The target is a C2 domain-containing protein from the IRL clade.

Target sequence: MTRNGELKISLITARGFHNNDFIKDVNPYVIVKYTWAQTKVSRVSYAPTVYGTDPWWNDIFYFDTTNNCINVLQMKLYENATHKLIGIADIPLDSVFFVDSVPETDYQIFNDHGVYVGDIYVALAFTPHQED

Starting nanobody sequence: QVKLQQSGGGLVQPGGSLRLSCAASESFYDNSMVGWYRQAPGNQRELVATITGSGGTSYADSVKGRFTISRDNAKNTVYLQMNNLEPGDTAVYYCNLVDARGDGDPVSYWGQGTQVTVSS

In silico complex, binder last:
């Protein structure tokens, strides 16, 4: 199910936020959590204009999967100005542990009331550690 | 609990340069983001630049090519190098640390603010 190695996460873009009453200015950043000890923060998204343009990051994160049973990566999106939660996307890792690469795929974002607020676009790659 | 101590700033003529510093009491750069914001009188606070633990940066369009954010991990300090300053850059500049170490929402810390004045 899980494997020991390096997990590469490509955070690309998110879409659909302009249809949401809870999101006024969309320059979000993302907190990416693999384990308690392996949590990363993305840069604030690029948005040439926040009123009509989807946020994009093109950020890359690496996690060490050694001795971990975690098979879901959590992404929490926050508003830049208020630091309030926009929503959460759970990224299943079973496929990338099986096939080593998952191309850019959309994952649904739900707010803290369970309401769909948009999609986050993520690619996954896995490089096993060499056995000794 | 994290404290941010700002330094730098002051009065400069148009076209001049300043470097702002923001020293953190603890190192959180792997699971943190540091940003510079500015606020002119009568305006809302606006983002200027950010840097993450992985070194990713982001800049407001109004400062691209003139401002550079950087960090010194040994000193737990983030810098904003401001070149070719214009009167429109006059503001109080604040550094902000977003700390994502806990299980809950990130905790945001703010520096005390540093006045930058660009006058002809």
């Amino acid at each position: 199910m899980t494997r020991n190695g390096e997990l590469k996460i490509s955070l690309i873009t998110a879409r659909g936020f302009h249809n949401n009453d809870f999101i006024k200015d969309v320059n979000p950043y993302v907190i990416v959590k693999y384990t308690w000890a392996q949590t990363k923060v993305s840069r604030v998204s690029y948005a040439p204009t926040v009123y009509g343009t989807d946020p994009w990051w093109n950020d890359i994160f690496y996690f060490d999967t050694t001795n971990n049973c975690i098979n879901v990566l959590q992404m929490k999106l926050y508003e830049n100005a208020t630091h309030k939660l926009i929503g959460i996307a759970d990224i299943p890792l079973d496929s990338v542990f099986f096939v080593d690469s998952v191309p850019e795929t959309d994952y649904q974002i739900f707010n803290d009331h369970g309401v769909y607020v948009g999609d986050i676009y993520v690619a996954l790659a896995f490089t096993p550690h060499q056995e000794d | 609990q994290v404290k941010l101590q700002q330094s730098g700033g002051g009065l400069v003529q148009p076209g001049g340069s300043l470097r702002l510093s923001c020293a953190a009491s603890e190192s959180f750069y792997d699971n943190s983001m540091v940003g510079w914001y500015r606020q002119a009188p009568g305006n809302q606070r606006e983002l200027v630049a950010t840097i993450t633990g992985s070194g990713g940066t982001s800049y407001a369009d109004s400062v691209k090519g003139r401002f550079t954010i950087s960090r010194d991990n040994a000193k737990n300090t983030v810098y904003l190098q401001m070149n070719n300053l214009e009167p429109g850059d006059t503001a109080v500049y604040y550094c902000n640390l977003v700390d994502a170490r806990g299980d809950g929402d990130p905790v945001s810390y703010w520096g005390q603010g540093t006045q930058v004045t660009v006058s002809s």

All structures and binding effects below were computed, so however believable they look, they are predictions and not measurements.

Round 1 tried Y59L in the binder's CDR2, where Tyr59 only grazed the target's Tyr46. This was probably a neutral change, and the starting design remained the running best. Leu59 made no lasting contact, so the tyrosine had apparently contributed little.

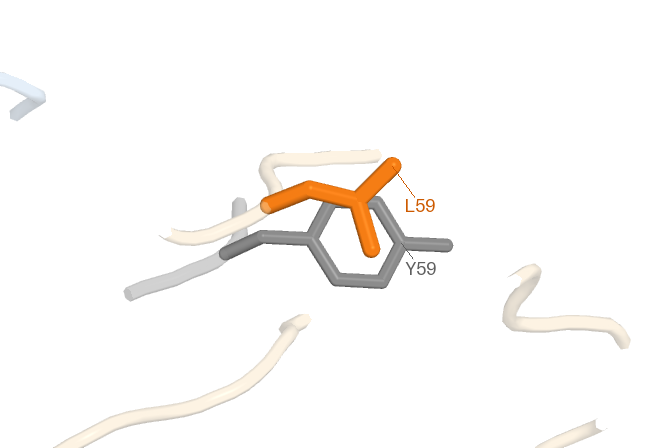
Y59L, with no target residue near enough to draw; close-ups show the old side chain in gray, the new one in orange and target residues in blue. Here and below, any dashes link polar atoms that lie close in one sampled model; the text follows the consensus of the predictions, so the two can differ.

Round 2 combined M33I + Y59L + V98N. Besides the peripheral Tyr59, this replaced CDR1's Met33, which lay against the target's Tyr29, Val41, Arg43 and Val44, and CDR3's Val98, which also touched Tyr29. The prediction: a far worse binder. No reliable bound structure emerged. Since Y59L alone had been harmless, suspicion fell on putting branched isoleucine, polar asparagine or both against a largely hydrophobic patch.

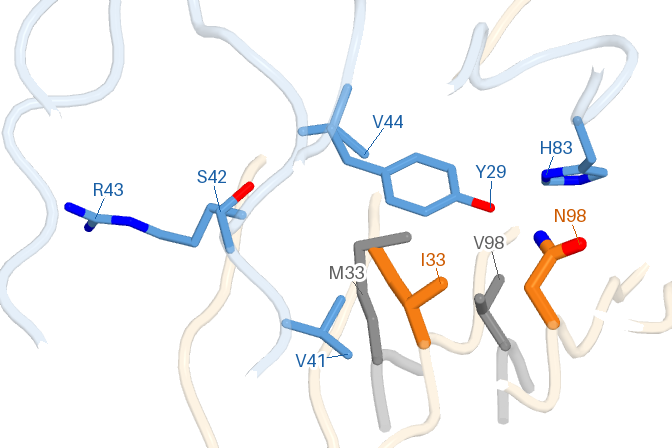
M33I and V98N, with the target's Tyr29, Val41 to Val44 and His83.

Round 3 was S32Y + M33W + D103E. In the binder, Ser32 brushed the target's Val41, Met33 covered the patch just described, and CDR3's Asp103 formed a salt bridge with the target's Lys33. The variant was expected to bind more weakly than the running best. Tyr32 found no stable partner, and Trp33 touched the target's Val41, Val44 and His83 but not Tyr29, which the binder's Val98 also lost. Glu103 rested on the target's Trp36 without the salt bridge. Any of these losses could have mattered.

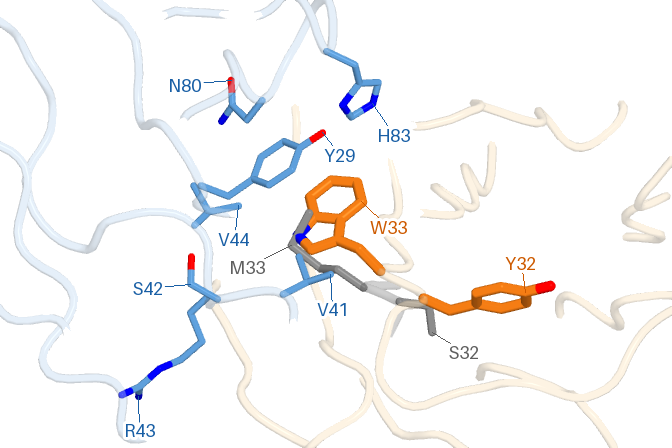
M33W and S32Y, with target residues including Tyr29, Val41, Val44 and His83.

Round 4 made the single mutation T52Q in CDR2, where Thr52 sat against the target's Ser42 and Arg43. As modelled, it made the binder looser than the running best. Gln52 kept both contacts and added a hydrogen bond to the backbone of the target's Val41, so the contacts did not explain the drop. The longer side chain may have been awkward to accommodate.

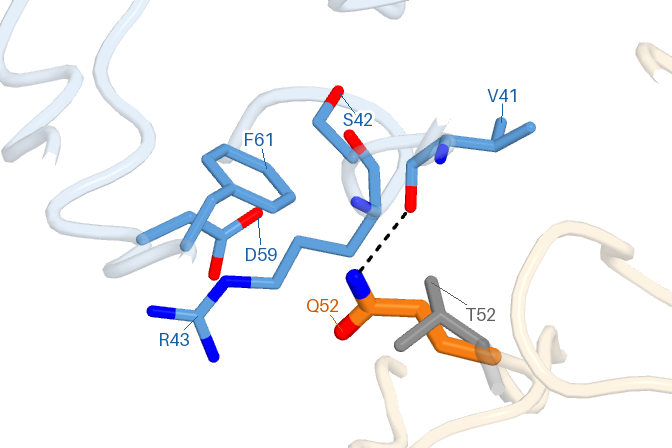
T52Q, with the target's Val41, Ser42, Arg43, Asp59 and Phe61.

Round 5 brought in N31F + A100Y + D105W. CDR1's Asn31 touched the target's Thr39, while in CDR3, Ala100 sat on the target's Ile31 and Asp105 lay against the target's Tyr78 and hydrogen-bonded to it. The predicted result was a much worse binder. The complex could not be modelled with confidence. Three large aromatics at once may have crowded the interface, and tryptophan could not accept a hydrogen bond as aspartate could.

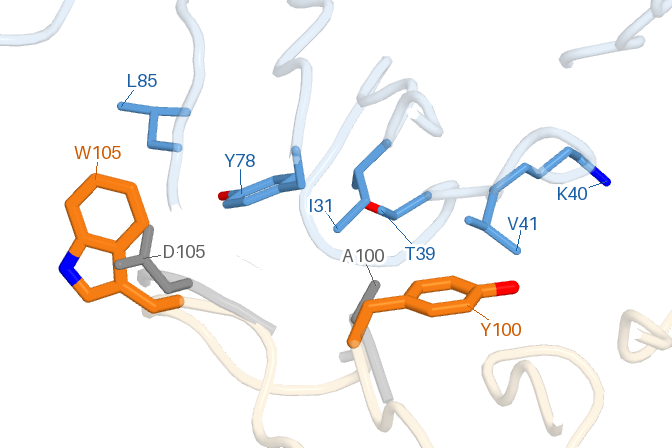
A100Y and D105W, with target residues including Ile31, Thr39 and Tyr78.

Round 6 paired N31F + T57I, replacing the Asn31 that touched the target's Thr39 and CDR2's Thr57, which had a backbone hydrogen bond to the target's Arg43. The computed verdict: a better binder, and the new running best with both mutations kept. Phe31 lightly touched the target's Thr39, Lys40 and Val41, and Ile57 only skimmed Arg43. Extra hydrophobic cover may have helped, though such faint contacts explained little. The result also suggested that round 5's trouble lay in CDR3.

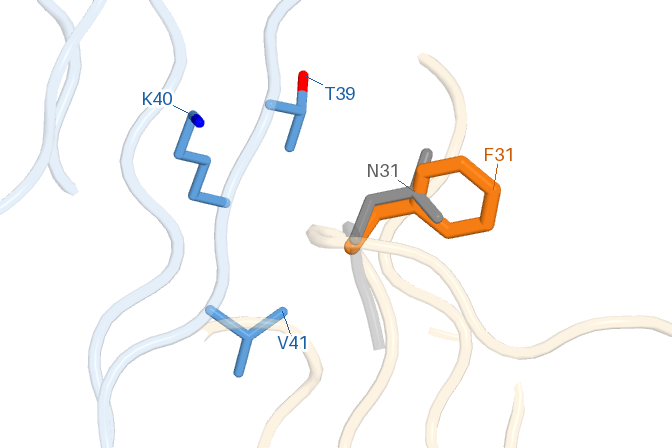
N31F, with the target's Thr39, Lys40 and Val41.

Round 7 applied T52Q to this new background, where the binder's Thr52 rested on the target's Arg43. The variant was predicted to show weaker binding than the running best. Gln52 hydrogen-bonded to the backbone of the target's Val41 and Arg43 and touched Ser42. Again, extra hydrogen bonds brought no benefit, perhaps because polar groups must give up water to form them and the site suited a shorter residue.

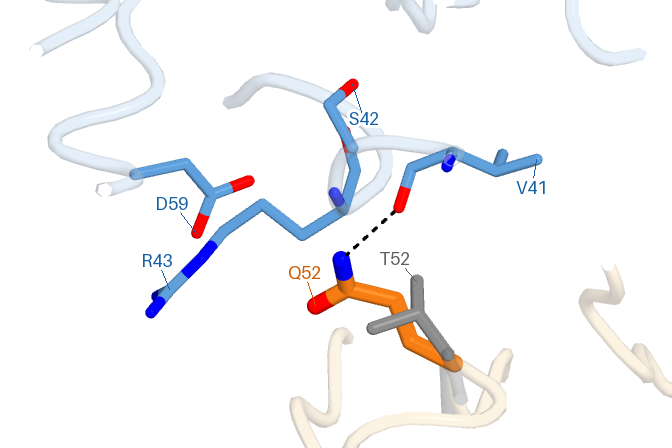
T52Q, with the target's Val41, Ser42, Arg43 and Asp59.

Round 8 tested S54Y + P106W. CDR2's Ser54 was in marginal contact with the target's Val41 and Phe61, and CDR3's Pro106 nestled against the target's Ile31 and Tyr78. The pair was expected to loosen binding. Neither aromatic held a contact, the binder's Asp105 left Tyr78, and its framework Tyr37 lost a hydrogen bond to the target's Asn80. Proline may have been shaping CDR3 as well as touching the target, though it was never changed alone.

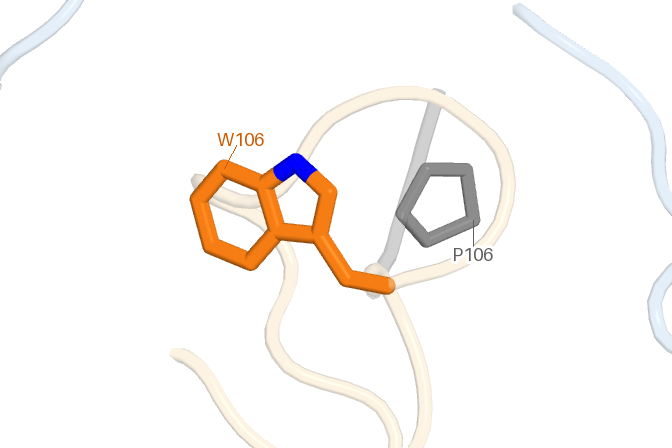
P106W, with the old binder laid onto the new pose and no target residue near enough to draw.

Round 9 was F31Y + S108K. The binder's Phe31 skimmed the target's Thr39 to Val41, and CDR3's Ser108 touched and hydrogen-bonded to the target's His83. This was probably neutral, so the running best stood. Tyr31 settled on Thr39, and Lys108 stayed against His83 without the hydrogen bond, suggesting that serine's bond was dispensable.

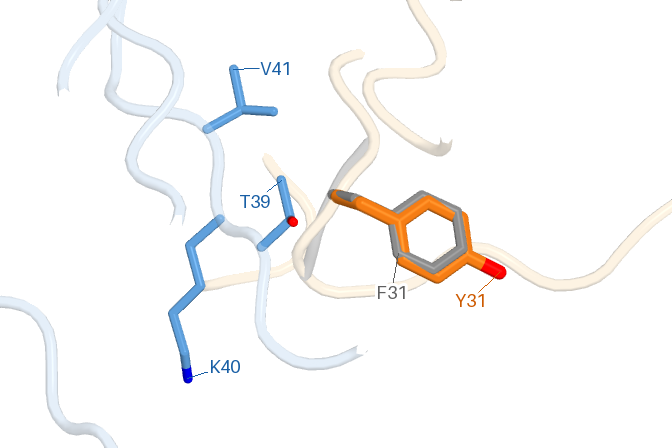
F31Y, with the target's Thr39, Lys40 and Val41.

Round 10 tried S58N in CDR2, where Ser58 touched the target's Val44 and hydrogen-bonded to its backbone. The forecast: a worse binder. Asn58 bonded to the backbone of the target's Val44 and Ser45, but leaned on Tyr46 instead of Val44. The binder's Tyr37 also lost a hydrogen bond to the backbone of the target's Asn80. A compact hydroxyl residue may simply have fitted better than an amide.

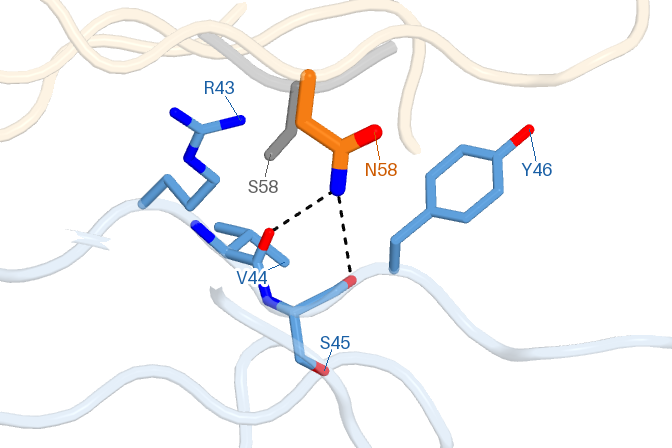
S58N, with the target's Arg43, Val44, Ser45 and Tyr46.

Round 11 introduced T52F, replacing the binder threonine that lay against the target's Arg43. The variant was expected to bind far more weakly than the running best. No trustworthy binding arrangement was found. A rigid ring presumably had even less room there than glutamine.

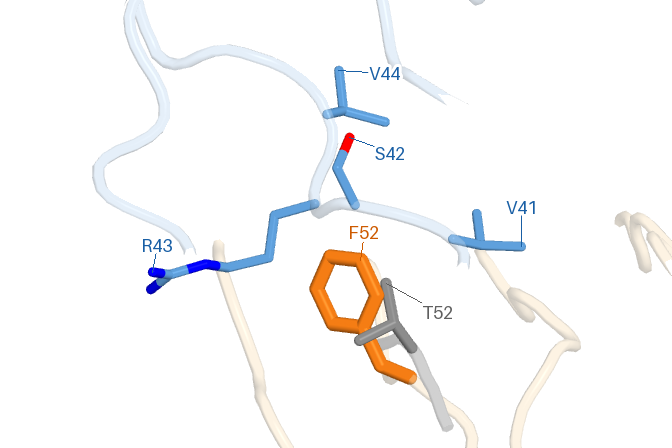
T52F, with the target's Val41, Ser42, Arg43 and Val44.

Round 12 combined D30F + A100S + G104K. CDR1's Asp30 formed a salt bridge with the target's Lys40 and a backbone-to-backbone hydrogen bond with Val41. In CDR3, Ala100 touched the target's Ile31, and Gly104 grazed its Lys76 and Tyr78. Together, the mutations were predicted to make a looser binder. Ser100 stayed on Ile31, but Phe30 and Lys104 made no lasting contacts, and the binder's Val98 left the target's Tyr29. Losing the Asp30 anchor or bringing a positive charge near Lys76 could each have hurt.

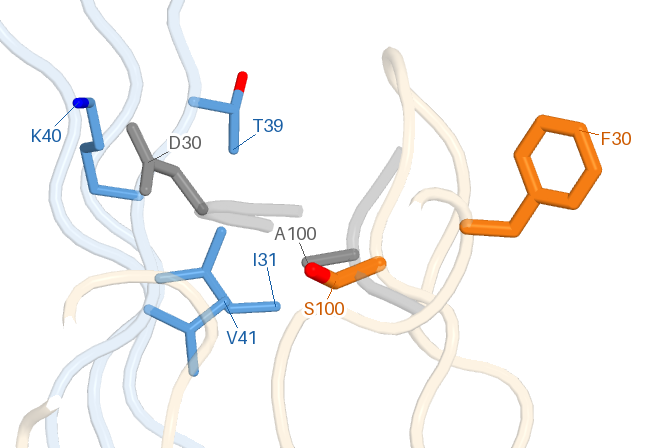
A100S and D30F, with the target's Ile31, Thr39, Lys40 and Val41.

Round 13 tested F31W + I57Y, at binder positions that lightly touched the target's Thr39 to Val41 and Arg43, respectively. It was probably a neutral change and was not kept. Trp31 and Tyr57 made the same glancing contacts, so both sites seemed to tolerate bulk without rewarding more of it.

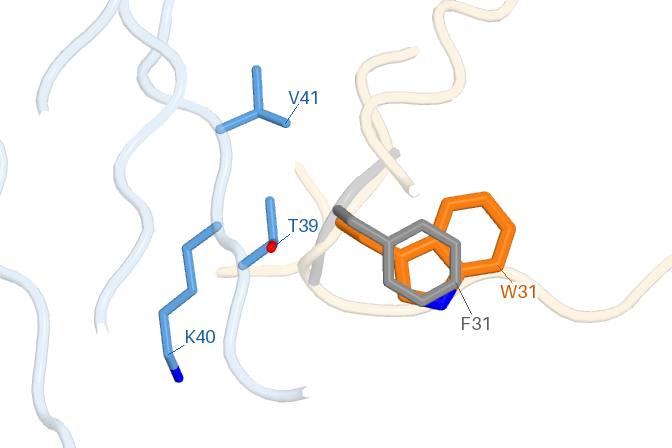
F31W, with the target's Thr39, Lys40 and Val41.

Round 14 was D30S + S108T, replacing the binder aspartate paired with the target's Lys40 and the serine bonded to its His83. The prediction: no real change in binding, leaving the running best in place. Ser30 lost the salt bridge but still touched Lys40 and kept the backbone bond to the target's Val41. Thr108 touched His83 without a hydrogen bond, while the binder's Asn96 gained one to it. Set beside round 12, this hinted that backbone pairing at position 30 mattered more than charge.

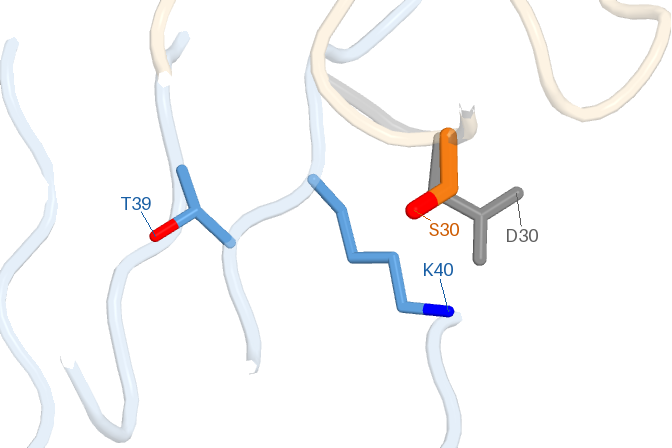
D30S, with the target's Thr39 and Lys40.

Round 15 tried S108E alone, again at the binder serine that touched and hydrogen-bonded to the target's His83. The variant was predicted to show stronger binding, and it became the running best. Glu108 kept both interactions, although the binder's Tyr37 lost its bond to the backbone of the target's Asn80 and its Val98 left Tyr29. A carboxylate is a strong acceptor for histidine, which could explain a gain not seen in the variants carrying lysine or threonine.

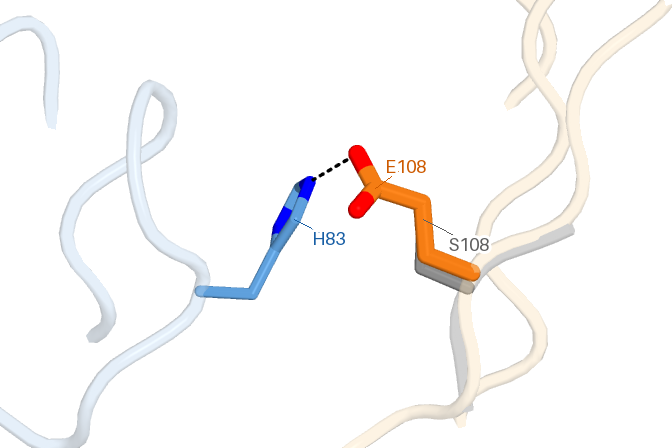
S108E, with the target's His83.

Round 16 made T52M, with the binder's Thr52 now only brushing the target's Val41, Ser42 and Arg43. As modelled, this made the binder much looser than the running best. Met52 pressed on the target's Arg43 and Val44, while the binder's Asp30 lost its backbone bond to Val41 and its Met33 and Ser58 lost their interactions with Val44. The longer side chain seemed to lever its neighbors away, consistent with the glutamine and phenylalanine results.

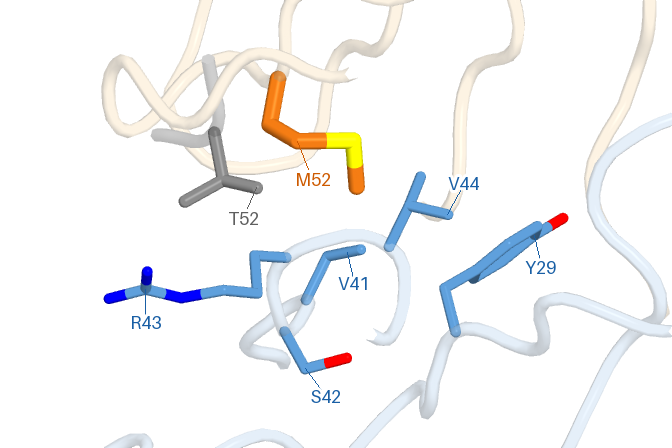
T52M, with the target's Tyr29 and Val41 to Val44.

Round 17 combined G56Y + S58T + D105E. In CDR2, Gly56 grazed the target's Arg43 and Asp59, and Ser58 bonded to the backbone of its Val44. CDR3's Asp105 touched and hydrogen-bonded to the target's Tyr78. This was predicted to be a better binder, and all three mutations entered the running best. Tyr56 lay against the target's Arg43, Asp59 and Phe61 and hydrogen-bonded to the backbone of Ile60. Thr58 kept serine's bond while also touching Val44, and Glu105 preserved the Tyr78 interactions. Filling the space beside glycine was an appealing explanation, but no mutation was tested separately.

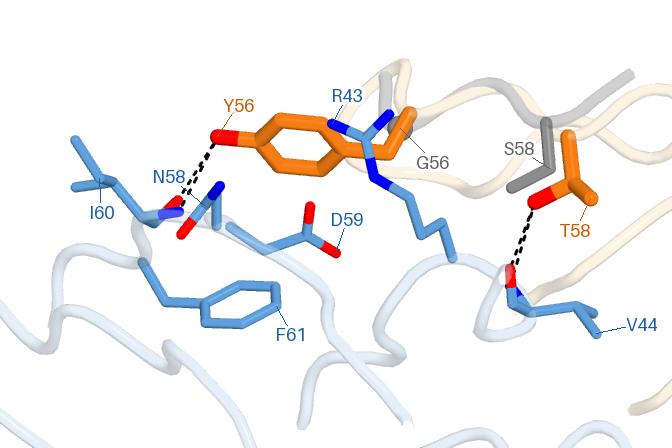
G56Y and S58T, with target residues including Arg43, Val44, Asp59, Ile60 and Phe61.

Round 18 tried I57T, restoring the original residue where the binder's Ile57 had a backbone hydrogen bond to the target's Arg43. The computed outcome: essentially unchanged binding, so Ile57 stayed. Thr57 kept that bond, which evidently depended little on the side chain. This pointed to N31F as the likelier source of round 6's gain, though the background had since changed.

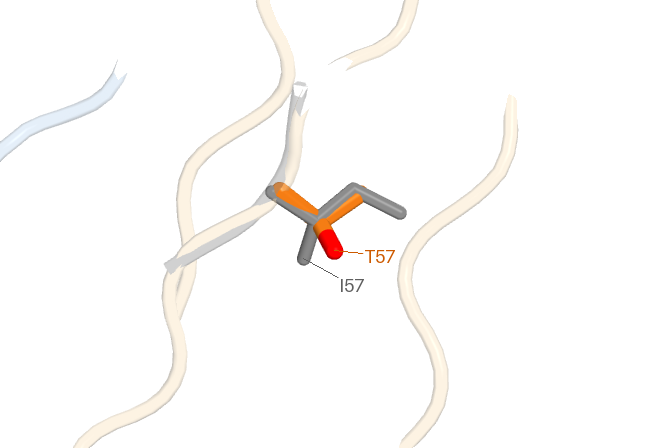
I57T, with no target residue near enough to draw.

The best design overall came from round 17 and carried N31F + G56Y + T57I + S58T + D105E + S108E. It was predicted to bind far better than the start, with a confidently modelled interface.

Final nanobody sequence: QVKLQQSGGGLVQPGGSLRLSCAASESFYDFSMVGWYRQAPGNQRELVATITGSGYITYADSVKGRFTISRDNAKNTVYLQMNNLEPGDTAVYYCNLVDARGDGEPVEYWGQGTQVTVSS

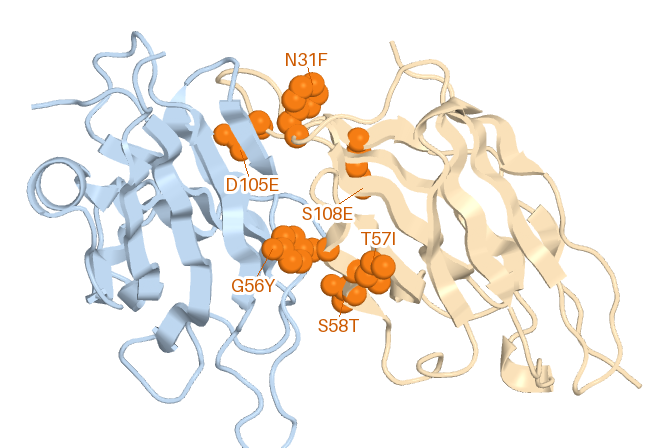
The whole final complex, with the target in pale blue, the binder in pale orange and side chains that differ from the start as orange spheres.

For this target, the predictions favor a binder that follows the stretch from Thr39 to Val44 closely, with backbone hydrogen bonds at binder positions 30 and 57 and a small hydroxyl residue at 58. They favor an aromatic at binder position 31, flexible Met33 over the target's Tyr29, Val41 and Val44, and compact Thr52. Tyrosine at 56, reaching the target's Asp59 to Phe61, also looks useful, although it arrived with two other mutations.

In CDR3, the predictions favor keeping Val98, Ala100 and Pro106, the latter two against the target's Ile31, along with an acidic residue at 105 for the target's Tyr78. The clearest single gain was glutamate at 108, facing the target's His83. Binder positions 57 and 59 appear forgiving.

The main things to avoid are larger side chains at binder position 52 and asparagine at 58. On evidence from combined mutations only, be wary also of replacing Met33, putting phenylalanine at 30 or placing bulky aromatics at 100, 105 or 106.